The target is Protease inhibitor HPI-like, from Punica granatum.

Target sequence: MASIDNPGKSSWPELVGKNGGVAAATIIRENPNVFVEIIPPSVTMITSDYGFNRVRVFVDDCCVVTRVPTIG

Starting nanobody, numbered sequentially along the chain: EVQLVESGGGLVQPGGSLRLSCAASGRTFSIASMAWYRQAPGKGRELVAGILSESFIKYADSVKGRFTISRDNAKNTLYLQMNSLRPEDTAVYYCAAVAPGTEFNRDFLESEYSYWGQGTLVTVSS

Folding the sequences together gives this model.
């Protein structure tokens, strides 16, 4: 329901390869209805649920985005 | 594991300036949502300024035009330049950061911050 209730952008393929902080800022600016979690390699436990208003931003050890940020 | 240490506080006359520094540890400094909060005696903590990136910064209305938040990723340091200081700016100033893997949004809510420094006192008095 959150992605239906969140009519803004839901996927940011263009952010792969960008700095994670820049990516998070872009995501929040473009869709003000979401929360962001930045997931570096040091975070080893994440839930397997679906978050309707959540965007996880996976980064490598250099803080570079490695997966397409997507609502879920 | 993340440690935040504020410095630069002190006694200053109204109209004066101070620059606060927050030295941080941790590999994710450059991507963390960070903020300066302050707490005057007998009051709750309030947001002063928050930063996600150079292009995404929020200021409390009471400090807009007078304070500037910035960070230097090479030095792992967050700054608060405080100009045109007023007696009502007297408070303990805290540096705060969102932990990796926790949710945050554009409002820089106090509850999103897991790491806090010990605070640095700013006193603005004649």
């Amino acid at each position: 329901m959150a992605s239906i209730d969140n009519p803004g952008k839901s996927s940011w393929p263009e952010l792969v390869g960008k700095n994670g902080g820049v990516a998070a800022a872009t995501i929040i600016r473009e869709n003000p209805n979401v929360f962001v979690e930045i997931i570096p390699p040091s975070v080893t436990m994440i839930t397997s649920d679906y978050g309707f208003n959540r965007v996880r931003v996976f980064v490598d050890d250099c803080c570079v985005v490695t997966r397409v940020p997507t609502i879920g | 594991e993340v440690q935040l240490v504020e410095s630069g506080g002190g006694l200053v006359q109204p109209g004066g300036s101070l620059r606060l520094s927050c030295a941080a540890s941790g590999r994710t400094f450059s991507i963390a949502s960070m903020a300066w909060y302050r707490q005057a005696p007998g009051k709750g903590r309030e947001l002063v300024a928050g930063i996600l990136s150079e292009s995404f910064i929020k200021y409390a209305d009471s400090v807009k035009g007078r304070f500037t938040i910035s960070r230097d990723n090479a030095k792992n340091t967050l700054y608060l330049q405080m100009n045109s200081l007023r007696p009502e700016d007297t408070a303990v100033y805290y540096c705060a950061a969102v932990a990796p893997g926790t949710e945050f949004n554009r409002d820089f809510l106090e509850s999103e911050y897991s790491y806090w420094g010990q605070g640095t006192l700013v006193t603005v008095s004649s």

The structures here are computed rather than measured, so every effect on binding is a prediction.

## Variant 1: F56L

With F56L in place, the binder is predicted to bind better. In CDR2, Phe56 lies against Ala25, Ile28 and Arg29 on the target's helix. The smaller leucine keeps the first two contacts and gives up Arg29.

Elsewhere, binder Ser30 gains a hydrogen bond to target Asn19 and binder Leu52 reaches target Gly21, while binder Thr28 leaves target Pro40. Less bulk may let the loops settle more comfortably. This variant becomes the parent sequence, on which further changes are made.

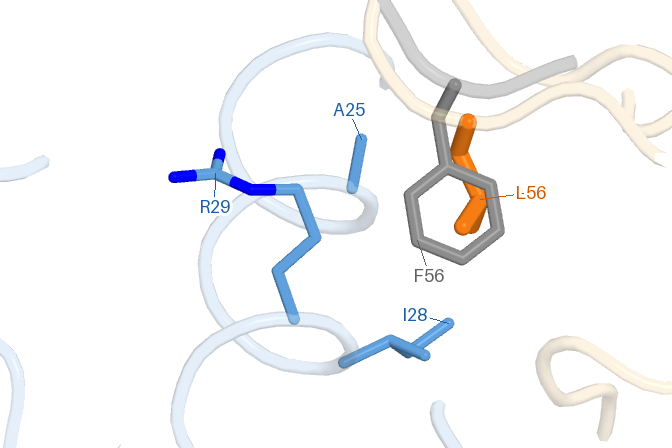
F56L beside target Ala25, Ile28 and Arg29, with the old side chain in gray, the new one in orange and target residues in blue. Each close-up shows one of several predicted models, with close polar atoms joined by dashes; the text follows the consensus of the predictions, so the two can differ.

## Variant 2: L52I+F104Y

If the binder acquires L52I+F104Y, the complex is expected to be less stable. Ile52 keeps target Ala25 but loses Gly21 and Ala24. In CDR3, Phe104 touches target Ala24, Ile28, Val36 and Ile38, whereas tyrosine holds only the last two, along with the backbone hydrogen bond to Val36. Its hydroxyl may suit this nonpolar patch poorly. The pair is dropped.

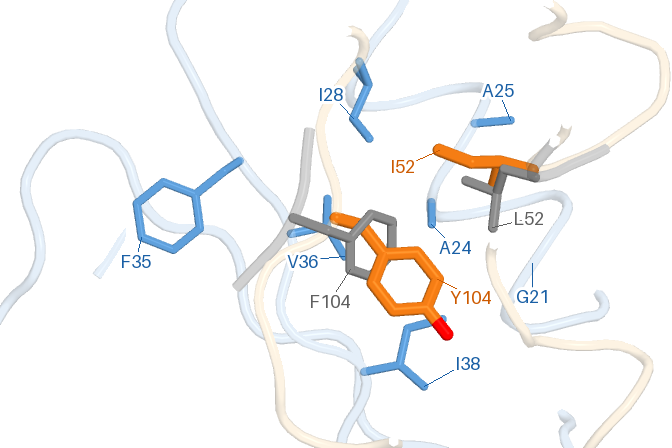
L52I+F104Y with target Gly21, Ala24, Ala25, Ile28, Phe35, Val36 and Ile38.

## Variant 3: P100M+R106W

With P100M+R106W, the modeled association deteriorates sharply. In the parent sequence, Pro100 rests on target Pro40, and Arg106 on target Ile28 and Pro32. The variant cannot be placed reliably on the target, so its contacts are unknown. Losing proline's rigidity or adding tryptophan's bulk could each disturb CDR3, and neither change is kept.

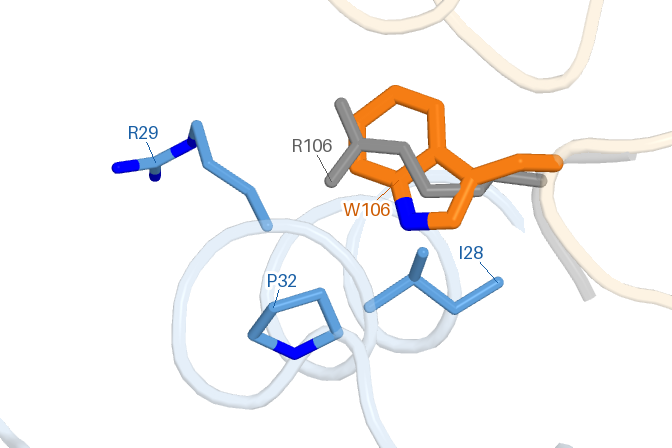
R106W near target Ile28, Arg29 and Pro32.

## Variant 4: T28Q+L52I

Here the changes are T28Q+L52I, and they enhance predicted binding. In CDR1, Thr28 only grazes target Cys63, and its glutamine replacement finds no lasting partner. Ile52 again keeps target Ala25 while losing Gly21 and Ala24.

Binder Ala32 now meets target Ile38, and binder Ser53 meets target Gly21. Meanwhile, binder Ser30 loses its bond to target Asn19, and binder Ile31 leaves target Gly20 and Ile38. This mixed exchange does not clearly explain the gain, but it suggests that F104Y was the liability in variant 2. Both T28Q and L52I join the parent sequence.

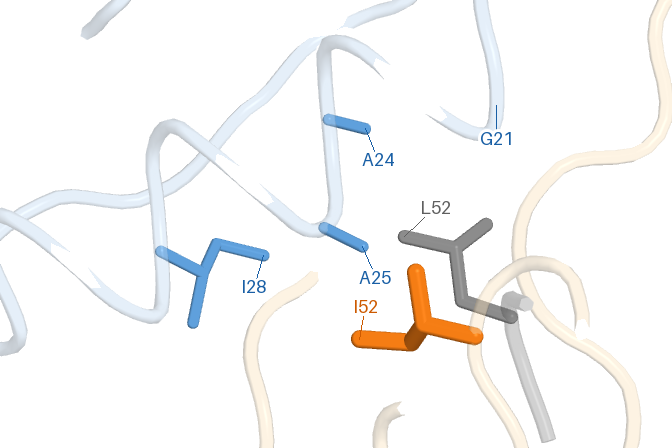
L52I beside target Gly21, Ala24, Ala25 and Ile28.

## Variant 5: L56Y+G101A

For L56Y+G101A, the prediction is strongly unfavorable. Where Leu56 sits against target Ala25 and Ile28, tyrosine merely brushes Ala25. Ala101 preserves glycine's backbone hydrogen bond with target Ile38 and adds a contact with Val43. The cost could come from poorer helix packing, from a methyl group straining CDR3, or from both. The parent sequence stands.

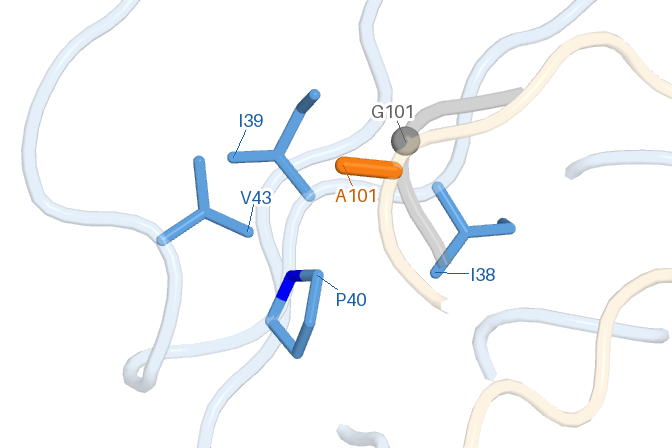
G101A with target Ile38, Ile39, Pro40 and Val43.

## Variant 6: A32F+Y113M

Carrying A32F+Y113M, the binder is predicted to hold the target more tightly. Neither new side chain makes a steady target contact: Phe32 gives up alanine's contact with target Ile38, and position 113 in CDR3 has none before or after.

The gains appear nearby in CDR1. Binder Gln28 hydrogen-bonds to the backbone of target Asp60 and touches Cys63, and binder Ser30 recovers its bond to target Asn19, although binder Ser53 slips from target Gly21. An indirect effect on loop shape is plausible, but it cannot be assigned to either change. Both are carried forward.

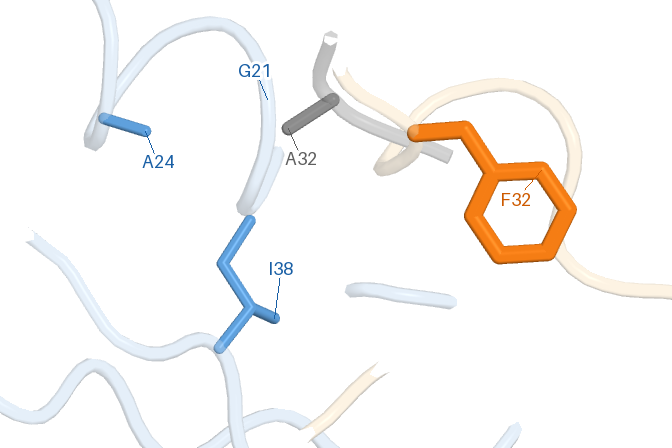
A32F near target Gly21, Ala24 and Ile38.

## Variant 7: P100I

Assuming the binder takes on P100I, the modeled complex is far less stable. Pro100 normally lies against target Pro40, and with isoleucine no dependable binding arrangement emerges. This single change suggests that being nonpolar is not enough here. Proline's ring also restricts the backbone, which may hold CDR3 in shape. Proline stays.

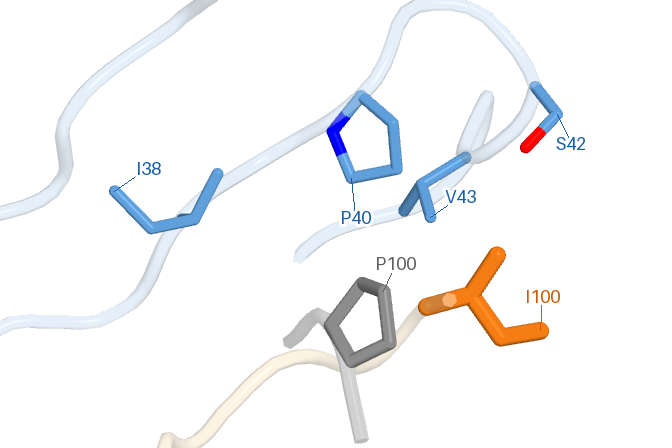
P100I with target Ile38, Pro40, Ser42 and Val43.

## Variant 8: P100A+F104W

With P100A+F104W, the predicted association weakens greatly. Yet Ala100 still touches target Pro40, and Trp104 retains all of phenylalanine's partners. Binder Glu103 even gains a salt bridge to target Arg54, while binder Ile52 loses a contact with target Ala24 that the current parent sequence has. The contacts do little to explain so large a drop, though a looser loop or an oversized ring might. Neither change is kept.

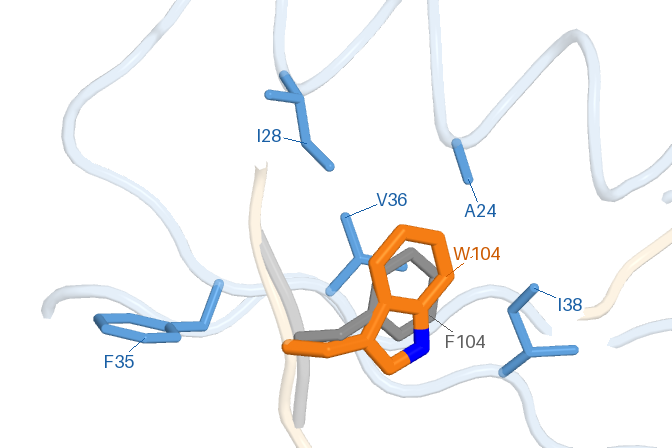
F104W among target Ala24, Ile28, Phe35, Val36 and Ile38.

## Variant 9: G101S

Here G101S is examined alone, and it diminishes computed binding. Serine makes the same backbone hydrogen bond with target Ile38 as glycine, so the contacts offer no explanation. Glycine has no side chain and can adopt backbone angles that are costly for other residues, either of which could matter so close to the target's strand. Gly101 remains.

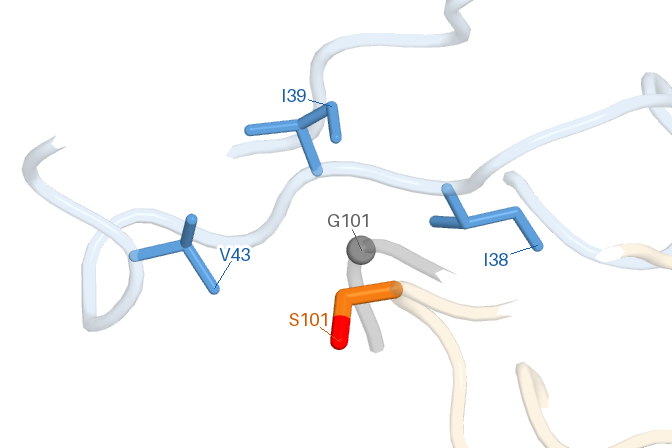
G101S beside target Ile38, Ile39 and Val43.

## Variant 10: E103M+R106V

E103M+R106V comes out as unfavorable for predicted binding. Met103 touches target Phe35, Glu37 and Arg54 just as glutamate does, and Val106 keeps arginine's contact with target Ile28. Binder Gln28, however, loses its bond to target Asp60.

Methionine removes a negative charge close to target Glu37, which looks helpful, but it also removes any attraction to the positive Arg54. That trade or the shorter side chain at binder position 106 may be responsible. The pair is set aside.

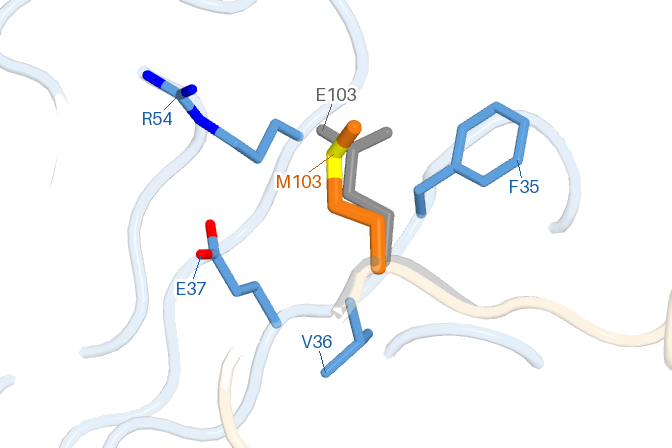
E103M with target Phe35, Val36, Glu37 and Arg54.

## Variant 11: G101I

With G101I in place, the binder is expected to bind far worse. Gly101 pairs its backbone with target Ile38, while the isoleucine variant has no trustworthy placement at all. A bulky, branched side chain probably obstructs that close approach, in keeping with the milder penalty for serine. The change is discarded.

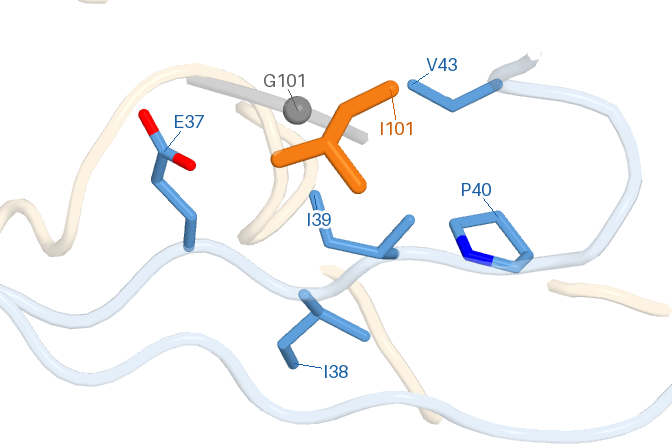
G101I laid onto the parent sequence's pose, with target Glu37, Ile38, Ile39, Pro40 and Val43.

## Variant 12: S53Y+G101Y

Should the binder acquire S53Y+G101Y, the complex is predicted to be much less stable. Ser53 only skims target Gly21, Val22 and Ala25, and Gly101 supplies the backbone bond to target Ile38. With two tyrosines, the binding geometry becomes uncertain. The single changes at position 101 make Tyr101 the likelier cause, though Tyr53 may contribute. Neither is adopted.

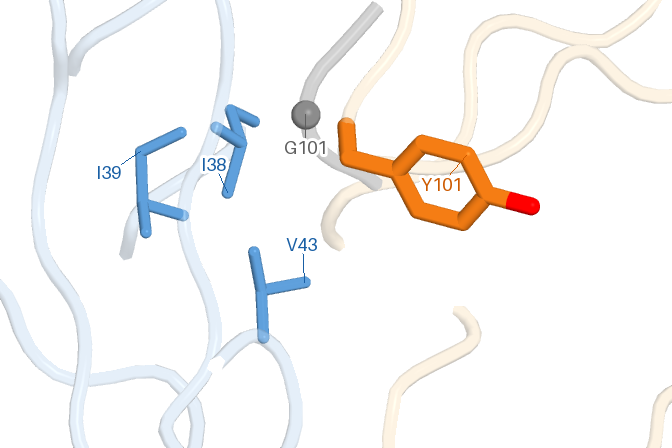
G101Y near target Ile38, Ile39 and Val43.

## Variant 13: L56I+P100F

With L56I+P100F, the computed association falls off steeply. The parent sequence sets Leu56 against target Ala25 and Ile28, and Pro100 against target Pro40, but the variant yields no convincing complex to compare. Losing proline may be enough, as it is with P100I, so this says little about isoleucine at position 56. The parent sequence is unchanged.

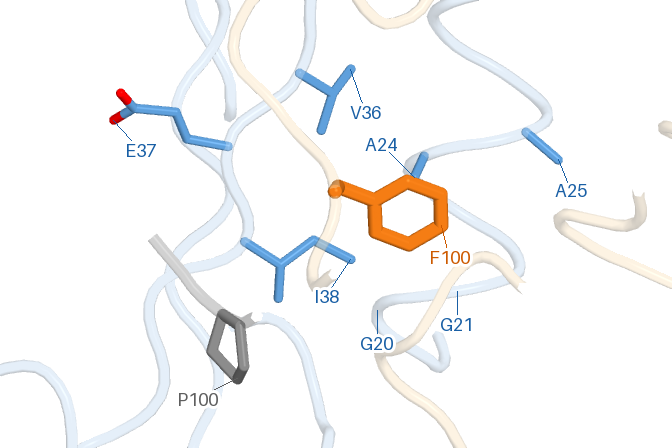
P100F laid onto the parent sequence's pose, with target Gly20, Gly21, Ala24, Ala25, Val36, Glu37 and Ile38.

## Variant 14: Q28K+E103D

Here the pair is Q28K+E103D, and predicted binding is greatly diminished. Lys28 hydrogen-bonds to the backbone of target Asp61, replacing glutamine's contacts with Asp60 and Cys63. Asp103 still touches target Phe35 but no longer packs against Glu37 or Arg54, although its charge stays near Glu37. The shorter acid may thus keep glutamate's repulsion while losing useful reach. Either change could matter, and both are dropped.

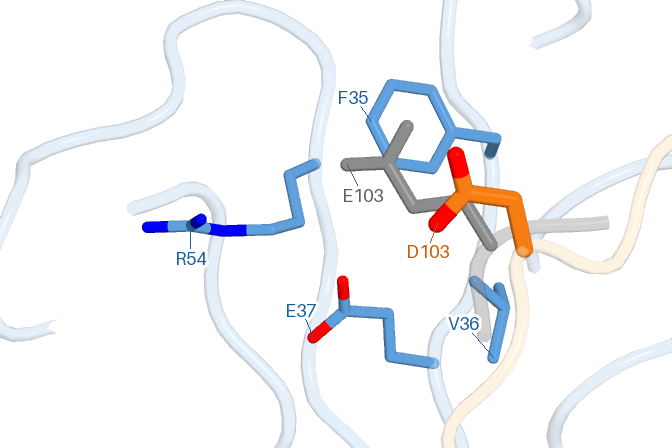
E103D beside target Phe35, Val36, Glu37 and Arg54.

## Variant 15: Q28T+N105S

For Q28T+N105S, the modeled effect is unfavorable. Ser105 preserves asparagine's contact with target Phe35, but returning to Thr28 forfeits target Asp60 and Cys63.

The rest of CDR1 shifts too. Its Phe29 reaches target Cys63 and its Phe32 reaches target Gly20 and Gly21, while its Ser30 loses target Asn19 and its Ile31 loses target Gly20 and Ile38. The new packing may not repay two lost hydrogen bonds, though a cost from Ser105 cannot be excluded. Neither change is retained.

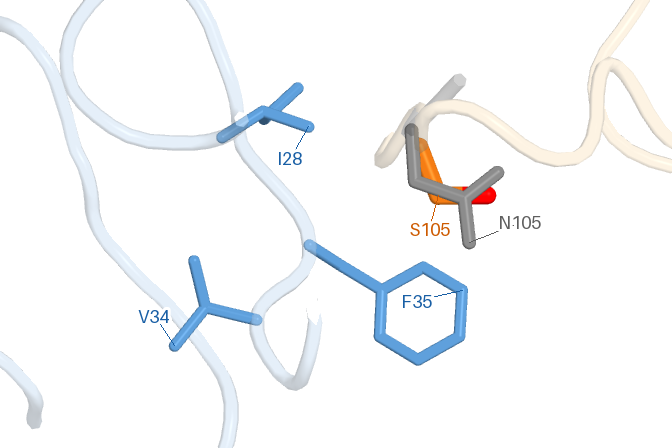
N105S with target Ile28, Val34 and Phe35.

## Variant 16: F104Y+N105F

Carrying F104Y+N105F, the binder is predicted to bind much more weakly. Phe105 touches target Phe35, as asparagine does. Tyr104 repeats its behavior in variant 2, holding target Val36 and Ile38 but losing Ala24 and Ile28, which again suggests a poorly accommodated hydroxyl. Binder Gln28 also loses its bond to target Asp60, and binder Ile52 leaves target Ala24. The extra ring at position 105 may add to the cost, and the pair is left out.

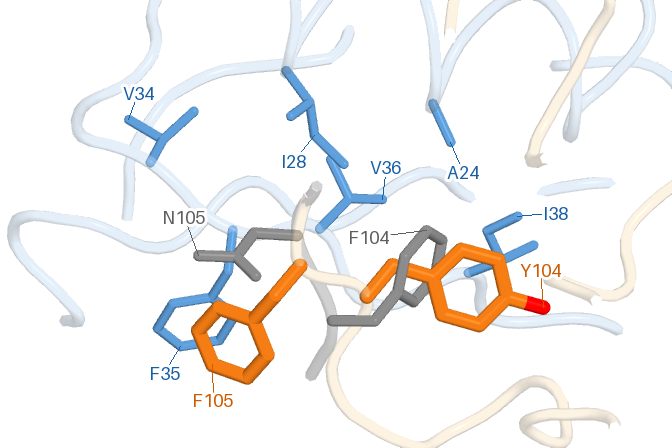
F104Y+N105F among target Ala24, Ile28, Val34, Phe35, Val36 and Ile38.

## Variant 17: S55R+G101D

If the binder takes on S55R+G101D, the complex is expected to be far less stable. Ser55 hydrogen-bonds to target Arg29 and Gly101 to the backbone of target Ile38, but the variant's position is too uncertain to assign contacts. Arginine could bring a positive charge up to Arg29, and aspartate adds a side chain where none tried has been favorable. Both changes are dropped.

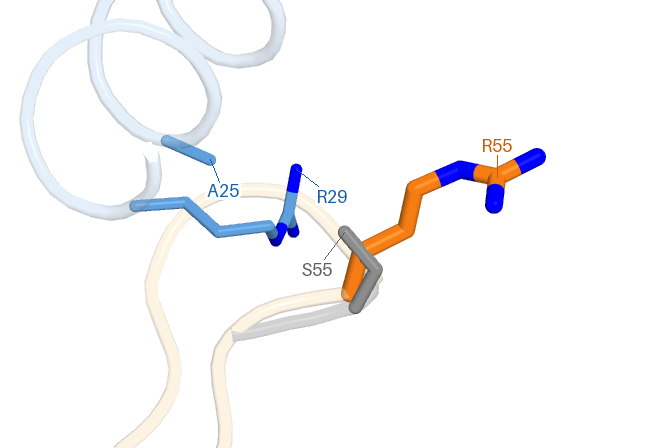
S55R laid onto the parent sequence's pose, with target Ala25 and Arg29.

## What this target wants from a binder

The best design is variant 6, which carries T28Q+A32F+L52I+F56L+Y113M. It is predicted to bind far better than the starting nanobody, and its interface is modeled with confidence.

Final sequence: EVQLVESGGGLVQPGGSLRLSCAASGRQFSIFSMAWYRQAPGKGRELVAGIISESLIKYADSVKGRFTISRDNAKNTLYLQMNSLRPEDTAVYYCAAVAPGTEFNRDFLESEMSYWGQGTLVTVSS

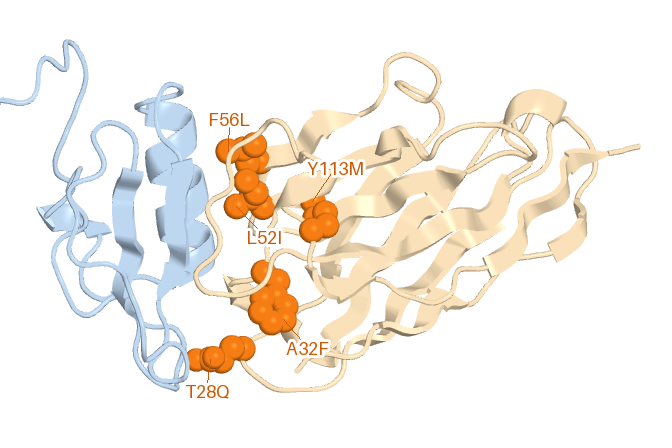
The whole final complex, with the target in pale blue, the binder in pale orange and side chains that differ from the start as orange spheres.

The predictions favor a CDR3 that pairs its backbone with the target's strand at Val36 and Ile38. Rigid Pro100 and tiny Gly101 have the clearest support, since single changes at each do harm. Evidence from paired changes favors Phe104, whose nonpolar ring spans the target's helix and strand, and Glu103, which reaches target Arg54. Binder Asn105 and Arg106 complete this patch against target Phe35 and Ile28.

Along the target's helix, the predictions favor medium-sized nonpolar side chains in CDR2: leucine over phenylalanine at position 56, with Ile52 nearby and a small polar Ser55 bonding to target Arg29. In CDR1, the favored design uses Gln28 and Ser30 for hydrogen bonds and Ile31 for packing. Binder Phe32 and Met113 are favored as a pair, probably through indirect effects.

The same predictions argue against replacing binder Pro100 or Gly101 and, more tentatively, against enlarging Phe104, shortening Glu103 or placing a positive charge opposite target Arg29.